# Design review: an antibody Fv against elongation factor Tu

The target was elongation factor Tu from Pseudomonadota, possibly a single domain of it.

Target sequence: MHHIIATIHIADDVDEPKEKGVRSGYSPHHKFASVDFLVSGVHTYENDHLHYPGETLETRISFPSWEYFKDAVKPGDSFEVLELDRLVGYGKVERVL

Starting Fv, numbered sequentially along each chain: VH: QVQLQESGPGLVKPSQTLSLTCSFSGFSPGKTTPSAGWIRQPSGKGLEWLAHITTSGKTYYNPSLKSRLTISKDTSKNQVSLKITSVTAADTAVYFCARGRRRSYRPASWGQGTLVTVSS VL: DIQMTQSTSSLSASVGDRVTITCRASQSIILADNWYQQKPGKAVKLLIYWLSIQGSGVPSRFSGSGSGTDYTLTISSLQQEDFATYFCQQSYGKRLTFGQGTKLEIK

All structures and outcomes described here were predicted by a structural model, and none was verified by measurement.

## 1. Heavy-chain T54 with light-chain S52 and I53

The first variant combined T to V at heavy-chain position 54, S to A at light-chain position 52 and I to Y at light-chain position 53. Due to these mutations, the predicted interaction was undermined.

In the starting design, heavy-chain T54 in CDR-H2 rested against target D15. In CDR-L2, light-chain S52 hydrogen-bonded to target S78, and light-chain I53 lay against target S78 and F79. The variant could not be placed reliably on the target. Lost hydroxyls or the added ring may have been responsible, but no mutation was tested alone. The starting design remained the incumbent.

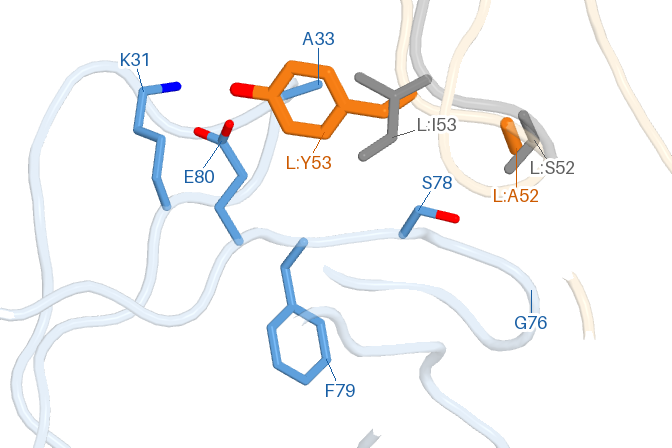
Light-chain I to Y at position 53 and S to A at position 52 near target S78, F79 and E80, with old side chains gray, new ones orange and target residues blue. In every panel, a dashed line is a polar contact in that particular model; the text counts only contacts that most of the models share.

## 2. Heavy-chain R102

With R to G at heavy-chain position 102, affinity for the target was predicted to decrease. This CDR-H3 arginine had formed a salt bridge with target E80 while lying against E80, L82 and L87. Its charged tip and long aliphatic stem suited an acid flanked by leucines. Glycine offered neither, which may explain why no dependable binding arrangement emerged. The incumbent was kept.

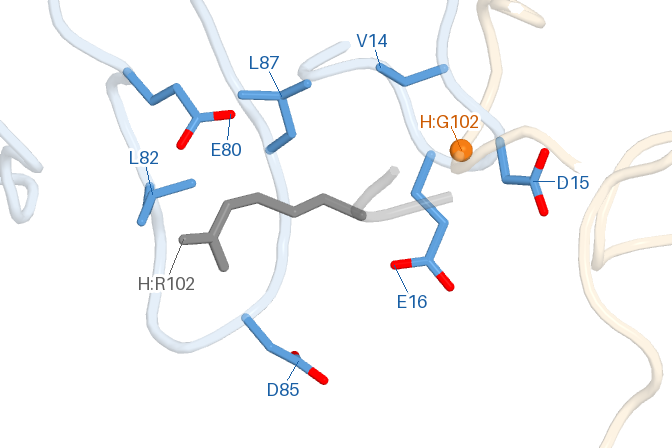
Heavy-chain R to G at position 102, overlaid on the earlier pose beside target E80, L82 and L87.

## 3. Heavy-chain R106

Next came R to F at heavy-chain position 106, which greatly improved modelled binding. The arginine, in CDR-H3, had made a salt bridge with target D13 and a hydrogen bond to target Y90, whereas the phenylalanine had no consistent contact with the target.

Elsewhere, heavy-chain Y105 gained a hydrogen bond to the backbone of target V14, and light-chain L31 settled against target Y90 and G91, although light-chain W50 lost contact with target H9. The benefit was therefore probably indirect, perhaps a change in loop shape that seated other residues better. This variant became the incumbent.

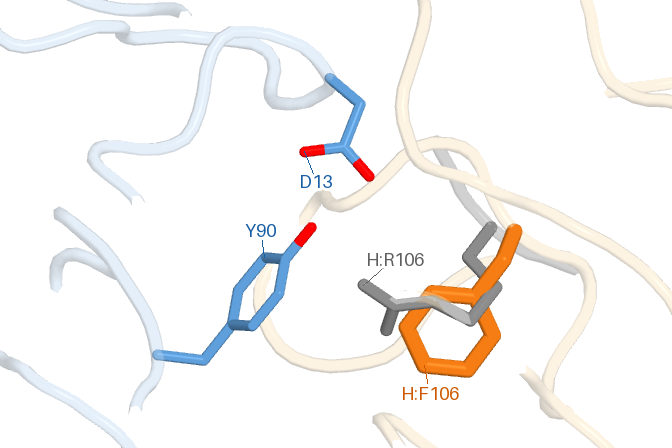
Heavy-chain R to F at position 106, with target D13 and Y90.

## 4. Light-chain S91

Due to S to G at light-chain position 91, the computed interaction was severely undermined. This CDR-L3 serine had only grazed target D13 and Y90, yet the glycine variant had no reliable placement. Such faint contacts did not explain the loss, though glycine may have made the loop too flexible. The mutation was dropped.

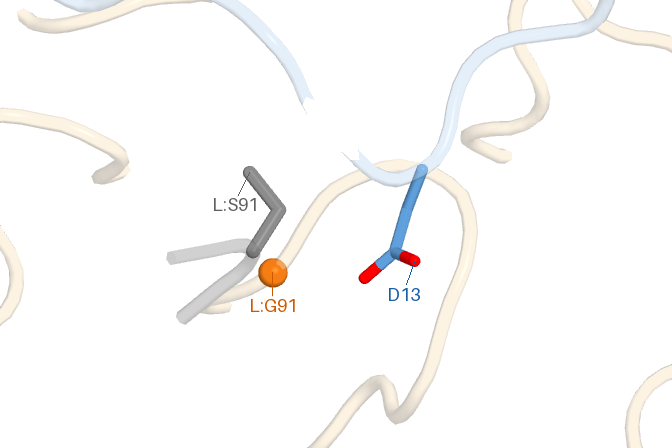
Light-chain S to G at position 91, with target D13.

## 5. Heavy-chain R101, R102 and Y105

This variant carried heavy-chain R to G at position 101, R to S at position 102 and Y to R at position 105. With these CDR-H3 mutations, affinity was expected to fall sharply.

The salt bridges from heavy-chain R101 and R102 to target E80 disappeared. The glycine made no lasting contact, and the serine hydrogen-bonded to E80 without covering target L82 and L87. Heavy-chain R105 kept the backbone pairing and packing with target D13, but traded the tyrosine's contacts with target V14 for a hydrogen bond to the backbone of target D12. Light-chain L31 also left target Y90 and G91, while light-chain Y49 and W50 gained contacts. Lost charge pairing and nonpolar packing plausibly outweighed the gains, though the mutations could not be judged separately. The incumbent stood.

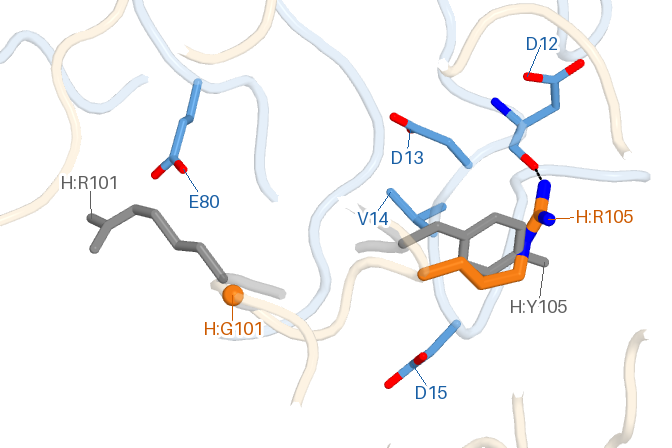
Heavy-chain Y to R at position 105 and R to G at position 101, with target D12, D13, V14 and E80.

## 6. Heavy-chain R101 and R102 with light-chain L31

The next combination was R to G at heavy-chain position 101, R to W at heavy-chain position 102 and L to F at light-chain position 31, which made predicted binding much worse.

The arginines had paired with target E80, and the CDR-L1 leucine had covered target Y90 and G91. No trustworthy arrangement was found for the variant. Removing positive charge beside E80 was a likely cost, shared with variant 5, but either new ring might also have fitted poorly. None of these mutations was carried forward.

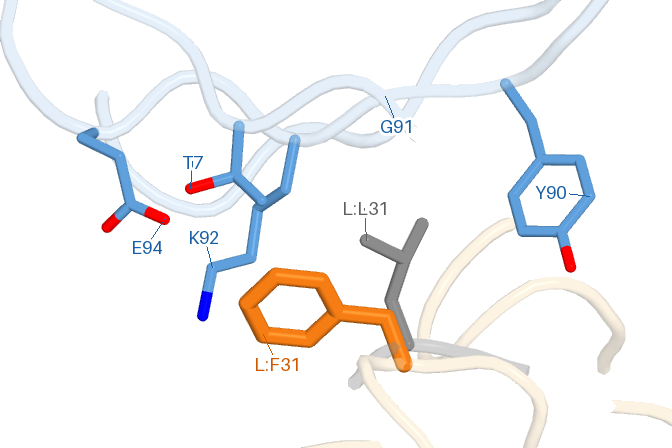
Light-chain L to F at position 31, overlaid on the earlier pose beside target T7, Y90, G91 and K92.

## 7. Heavy-chain R102, R103 and Y105

Due to heavy-chain R to H at position 102, R to Y at position 103 and Y to M at position 105, the modelled interaction was greatly weakened.

In the incumbent, heavy-chain R102 engaged target E80, L82 and L87, while heavy-chain R103 and Y105 paired backbone to backbone with target D15 and D13, respectively. The tyrosine also lay against target D13 and V14. The variant's position was too uncertain to assign contacts. Histidine, shorter and mostly neutral, was probably a poor substitute beside E80, but its effect was not isolated. The incumbent was retained.

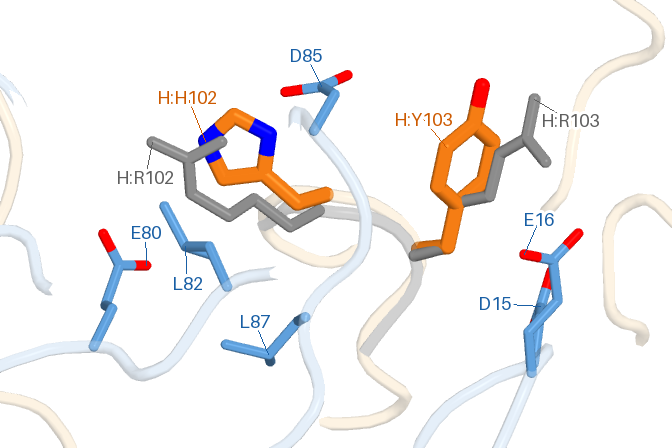
Heavy-chain R to H at position 102 and R to Y at position 103, overlaid on the earlier pose near target D15, E16, E80 and D85.

## 8. Heavy-chain Y105

With Y to W at heavy-chain position 105, affinity was predicted to increase. Tryptophan preserved the backbone pairing with target D13 and the packing against D13 and V14, and it hydrogen-bonded to target D15 where tyrosine had bonded to the V14 backbone.

Heavy-chain H52 also gained a hydrogen bond to target D15, and light-chain K94 reached target D12. Some contacts with target G76, E80 and K92 were lost. The indole's broad face and hydrogen-bond donor appeared to suit this acidic loop with its central valine. The variant became the incumbent, carrying heavy-chain W105 and F106.

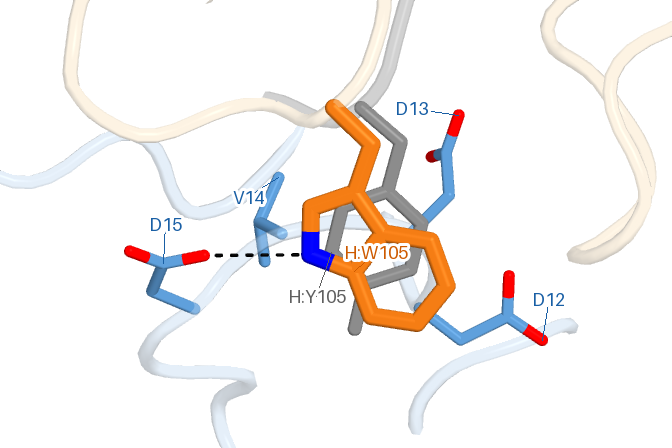
Heavy-chain Y to W at position 105, with target D12, D13, V14 and D15.

## 9. Light-chain Y92

The following mutation was Y to D at light-chain position 92, which worsened computed binding considerably. The CDR-L3 tyrosine had leaned on target H9, and with aspartate no convincing complex was obtained. Losing the ring may have mattered, as may adding negative charge near an already acidic site. The incumbent kept its tyrosine.

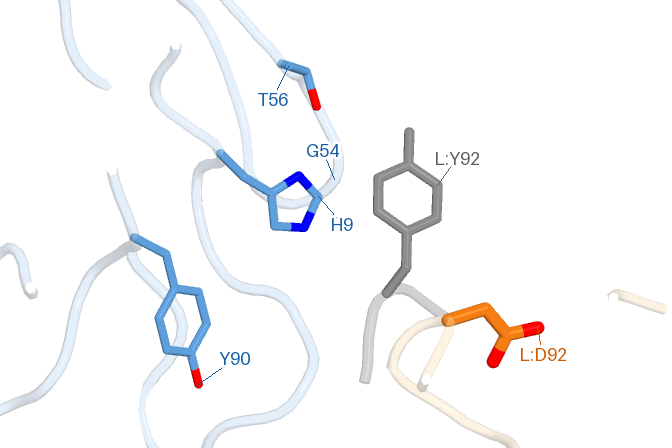
Light-chain Y to D at position 92, with target H9, T56 and Y90.

## 10. Light-chain S91

Due to S to I at light-chain position 91, the predicted interaction was weakened. Like serine, isoleucine only brushed target D13 and Y90, so the contacts offered no explanation. Together with the glycine variant, this suggested that the loop preferred a small polar side chain to either a bulky one or none. Serine was retained.

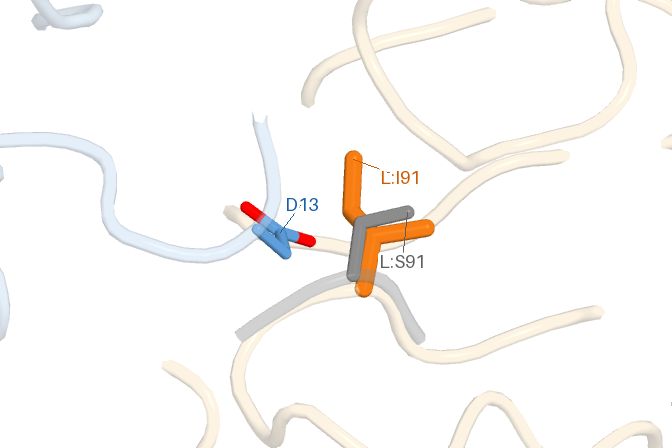
Light-chain S to I at position 91, with target D13.

## 11. Heavy-chain S35

With S to Y at heavy-chain position 35, expected affinity dropped steeply. The CDR-H1 serine had hydrogen-bonded to target D15. Tyrosine instead pressed against target V14 and D15 and bonded to the D15 backbone.

Meanwhile, heavy-chain H52 and T54 lost their contacts with D15, and heavy-chain W105 lost its backbone pairing with target D13. The large ring seemed to have displaced the target loop from its other partners. The incumbent was unchanged.

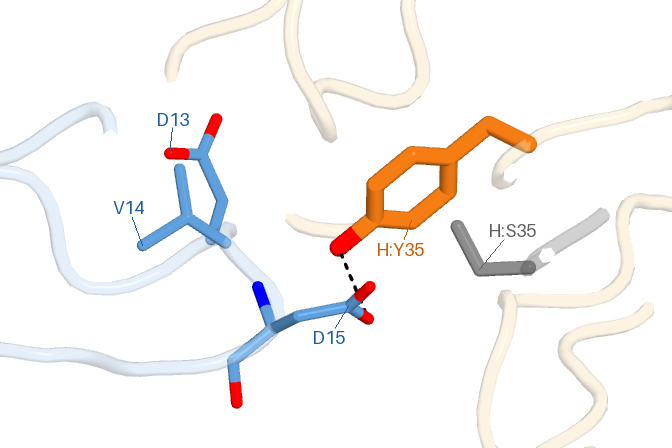
Heavy-chain S to Y at position 35, with target D13, V14 and D15.

## 12. Heavy-chain R103 with light-chain I29 and I53

This variant brought together R to Q at heavy-chain position 103, I to T at light-chain position 29 and I to L at light-chain position 53, which jointly improved predicted binding.

Glutamine kept the backbone pairing and packing with target D15 but gave up arginine's salt bridges to target E16 and D85, suggesting that those were dispensable. Light-chain position 29 had no stable target contact before or after, and the new leucine lay against target S78 as isoleucine had. Light-chain L31, L51 and S91 gained packing against target T7, K92 and D13, respectively, while light-chain Y92 left target H9. No single mutation could be credited, and all three passed into the new incumbent.

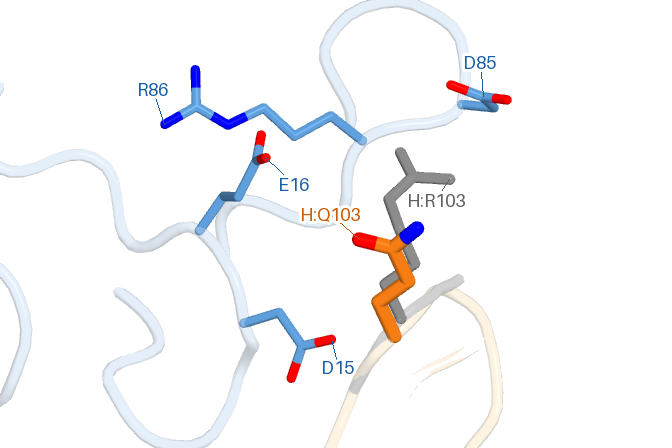
Heavy-chain R to Q at position 103, with target D15, E16 and D85.

## 13. Heavy-chain S104

Due to S to Y at heavy-chain position 104, the modelled interaction was badly undermined. The CDR-H3 serine had made only glancing contact with target D13, V14 and L87, whereas tyrosine packed against these and target A11.

Around target D15, heavy-chain S35 and H52 lost their hydrogen bonds and heavy-chain T54 its packing, while heavy-chain T54 and S56 formed new hydrogen bonds. As in variant 11, added bulk probably shifted the target loop, at a cost that the extra contacts did not repay. The incumbent stayed.

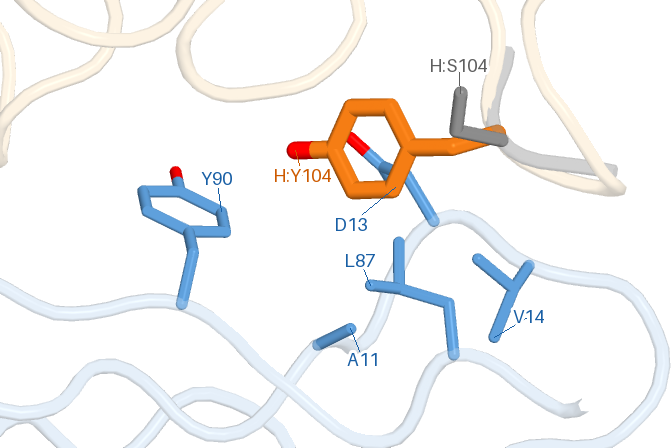
Heavy-chain S to Y at position 104, with target A11, D13, V14 and L87.

## 14. Light-chain L31

With L to S at light-chain position 31, affinity was predicted to decline. Leucine had covered target T7, Y90, G91 and K92 on the strand surface. Serine made no persistent contact, and light-chain W50 also lost its packing against target L87. The serine was presumably too short and polar to cover this patch, and it was not adopted.

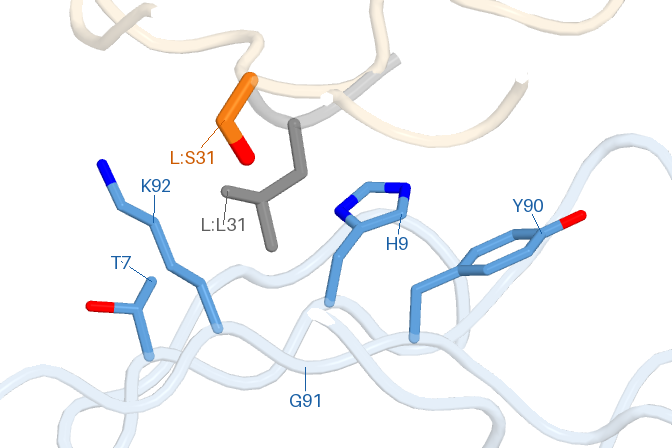
Light-chain L to S at position 31, with target T7, Y90, G91 and K92.

## 15. Light-chain L31

Another variant carried L to I at light-chain position 31, which left computed binding about the same. Isoleucine kept the contacts with target Y90, G91 and K92 and exchanged target T7 for I8 and H9. Light-chain I30 took up T7, while light-chain K94 lost its hydrogen bond to the backbone of target D12. Aliphatic bulk seemed to matter more here than its branching. The incumbent kept leucine.

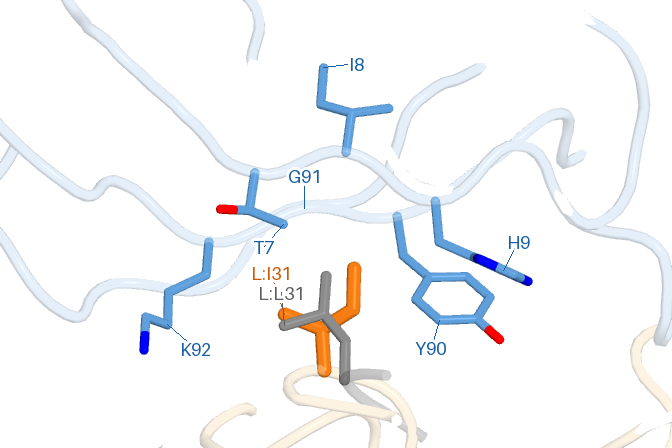
Light-chain L to I at position 31, with target I8, H9, Y90, G91 and K92.

## The resulting design and what the predictions favored

The best design was variant 12, whose predicted binding was far better than that of the starting Fv. Its heavy chain carried R to Q at position 103, Y to W at position 105 and R to F at position 106. Its light chain carried I to T at position 29 and I to L at position 53. Confidence in its modelled interface was moderate.

Final Fv: VH: QVQLQESGPGLVKPSQTLSLTCSFSGFSPGKTTPSAGWIRQPSGKGLEWLAHITTSGKTYYNPSLKSRLTISKDTSKNQVSLKITSVTAADTAVYFCARGRRQSWFPASWGQGTLVTVSS VL: DIQMTQSTSSLSASVGDRVTITCRASQSTILADNWYQQKPGKAVKLLIYWLSLQGSGVPSRFSGSGSGTDYTLTISSLQQEDFATYFCQQSYGKRLTFGQGTKLEIK

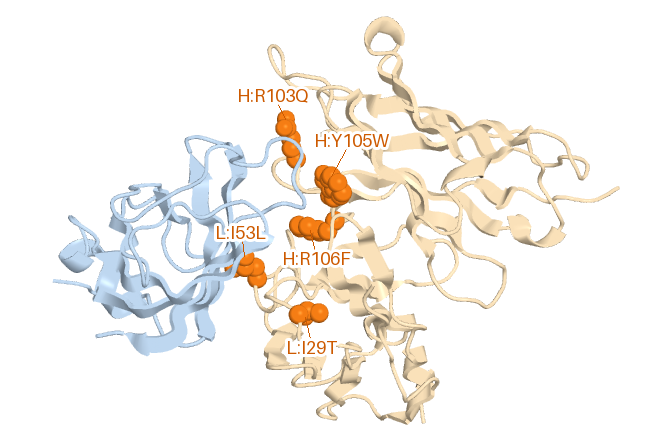
The whole final complex, with the target pale blue, the binder pale orange and side chains that differ from the start as orange spheres.

The predictions favored a close fit around the target loop from D12 to D15. Heavy-chain S35, H52 and T55 supplied hydrogen bonds to D15, with heavy-chain T54 packed alongside, while heavy-chain positions 103 and 105 paired with the loop's backbone. Tryptophan was preferred at heavy-chain 105, and 103 did not appear to need a charge. At heavy-chain 106, phenylalanine was strongly preferred to arginine despite the lost salt bridge.

On the target strands, the favored designs kept heavy-chain R101 and R102 beside target E80, with R102 also covering target L82 and L87. Leucine or isoleucine at light-chain 31 suited the patch from target Y90 to K92. Light-chain W50 provided an aromatic face against target E80, L87 and Y90, while the hydroxyl of light-chain S52 and the aliphatic side chain of light-chain L53 met target S78.

The predictions disfavored removing the heavy-chain R102 side chain, shrinking light-chain L31 to serine or placing aspartate at light-chain 92. They also favored keeping serine at heavy-chain 35 and 104, where tyrosine added packing but disturbed the bonds to target D15, and at light-chain 91, where both glycine and isoleucine fared worse.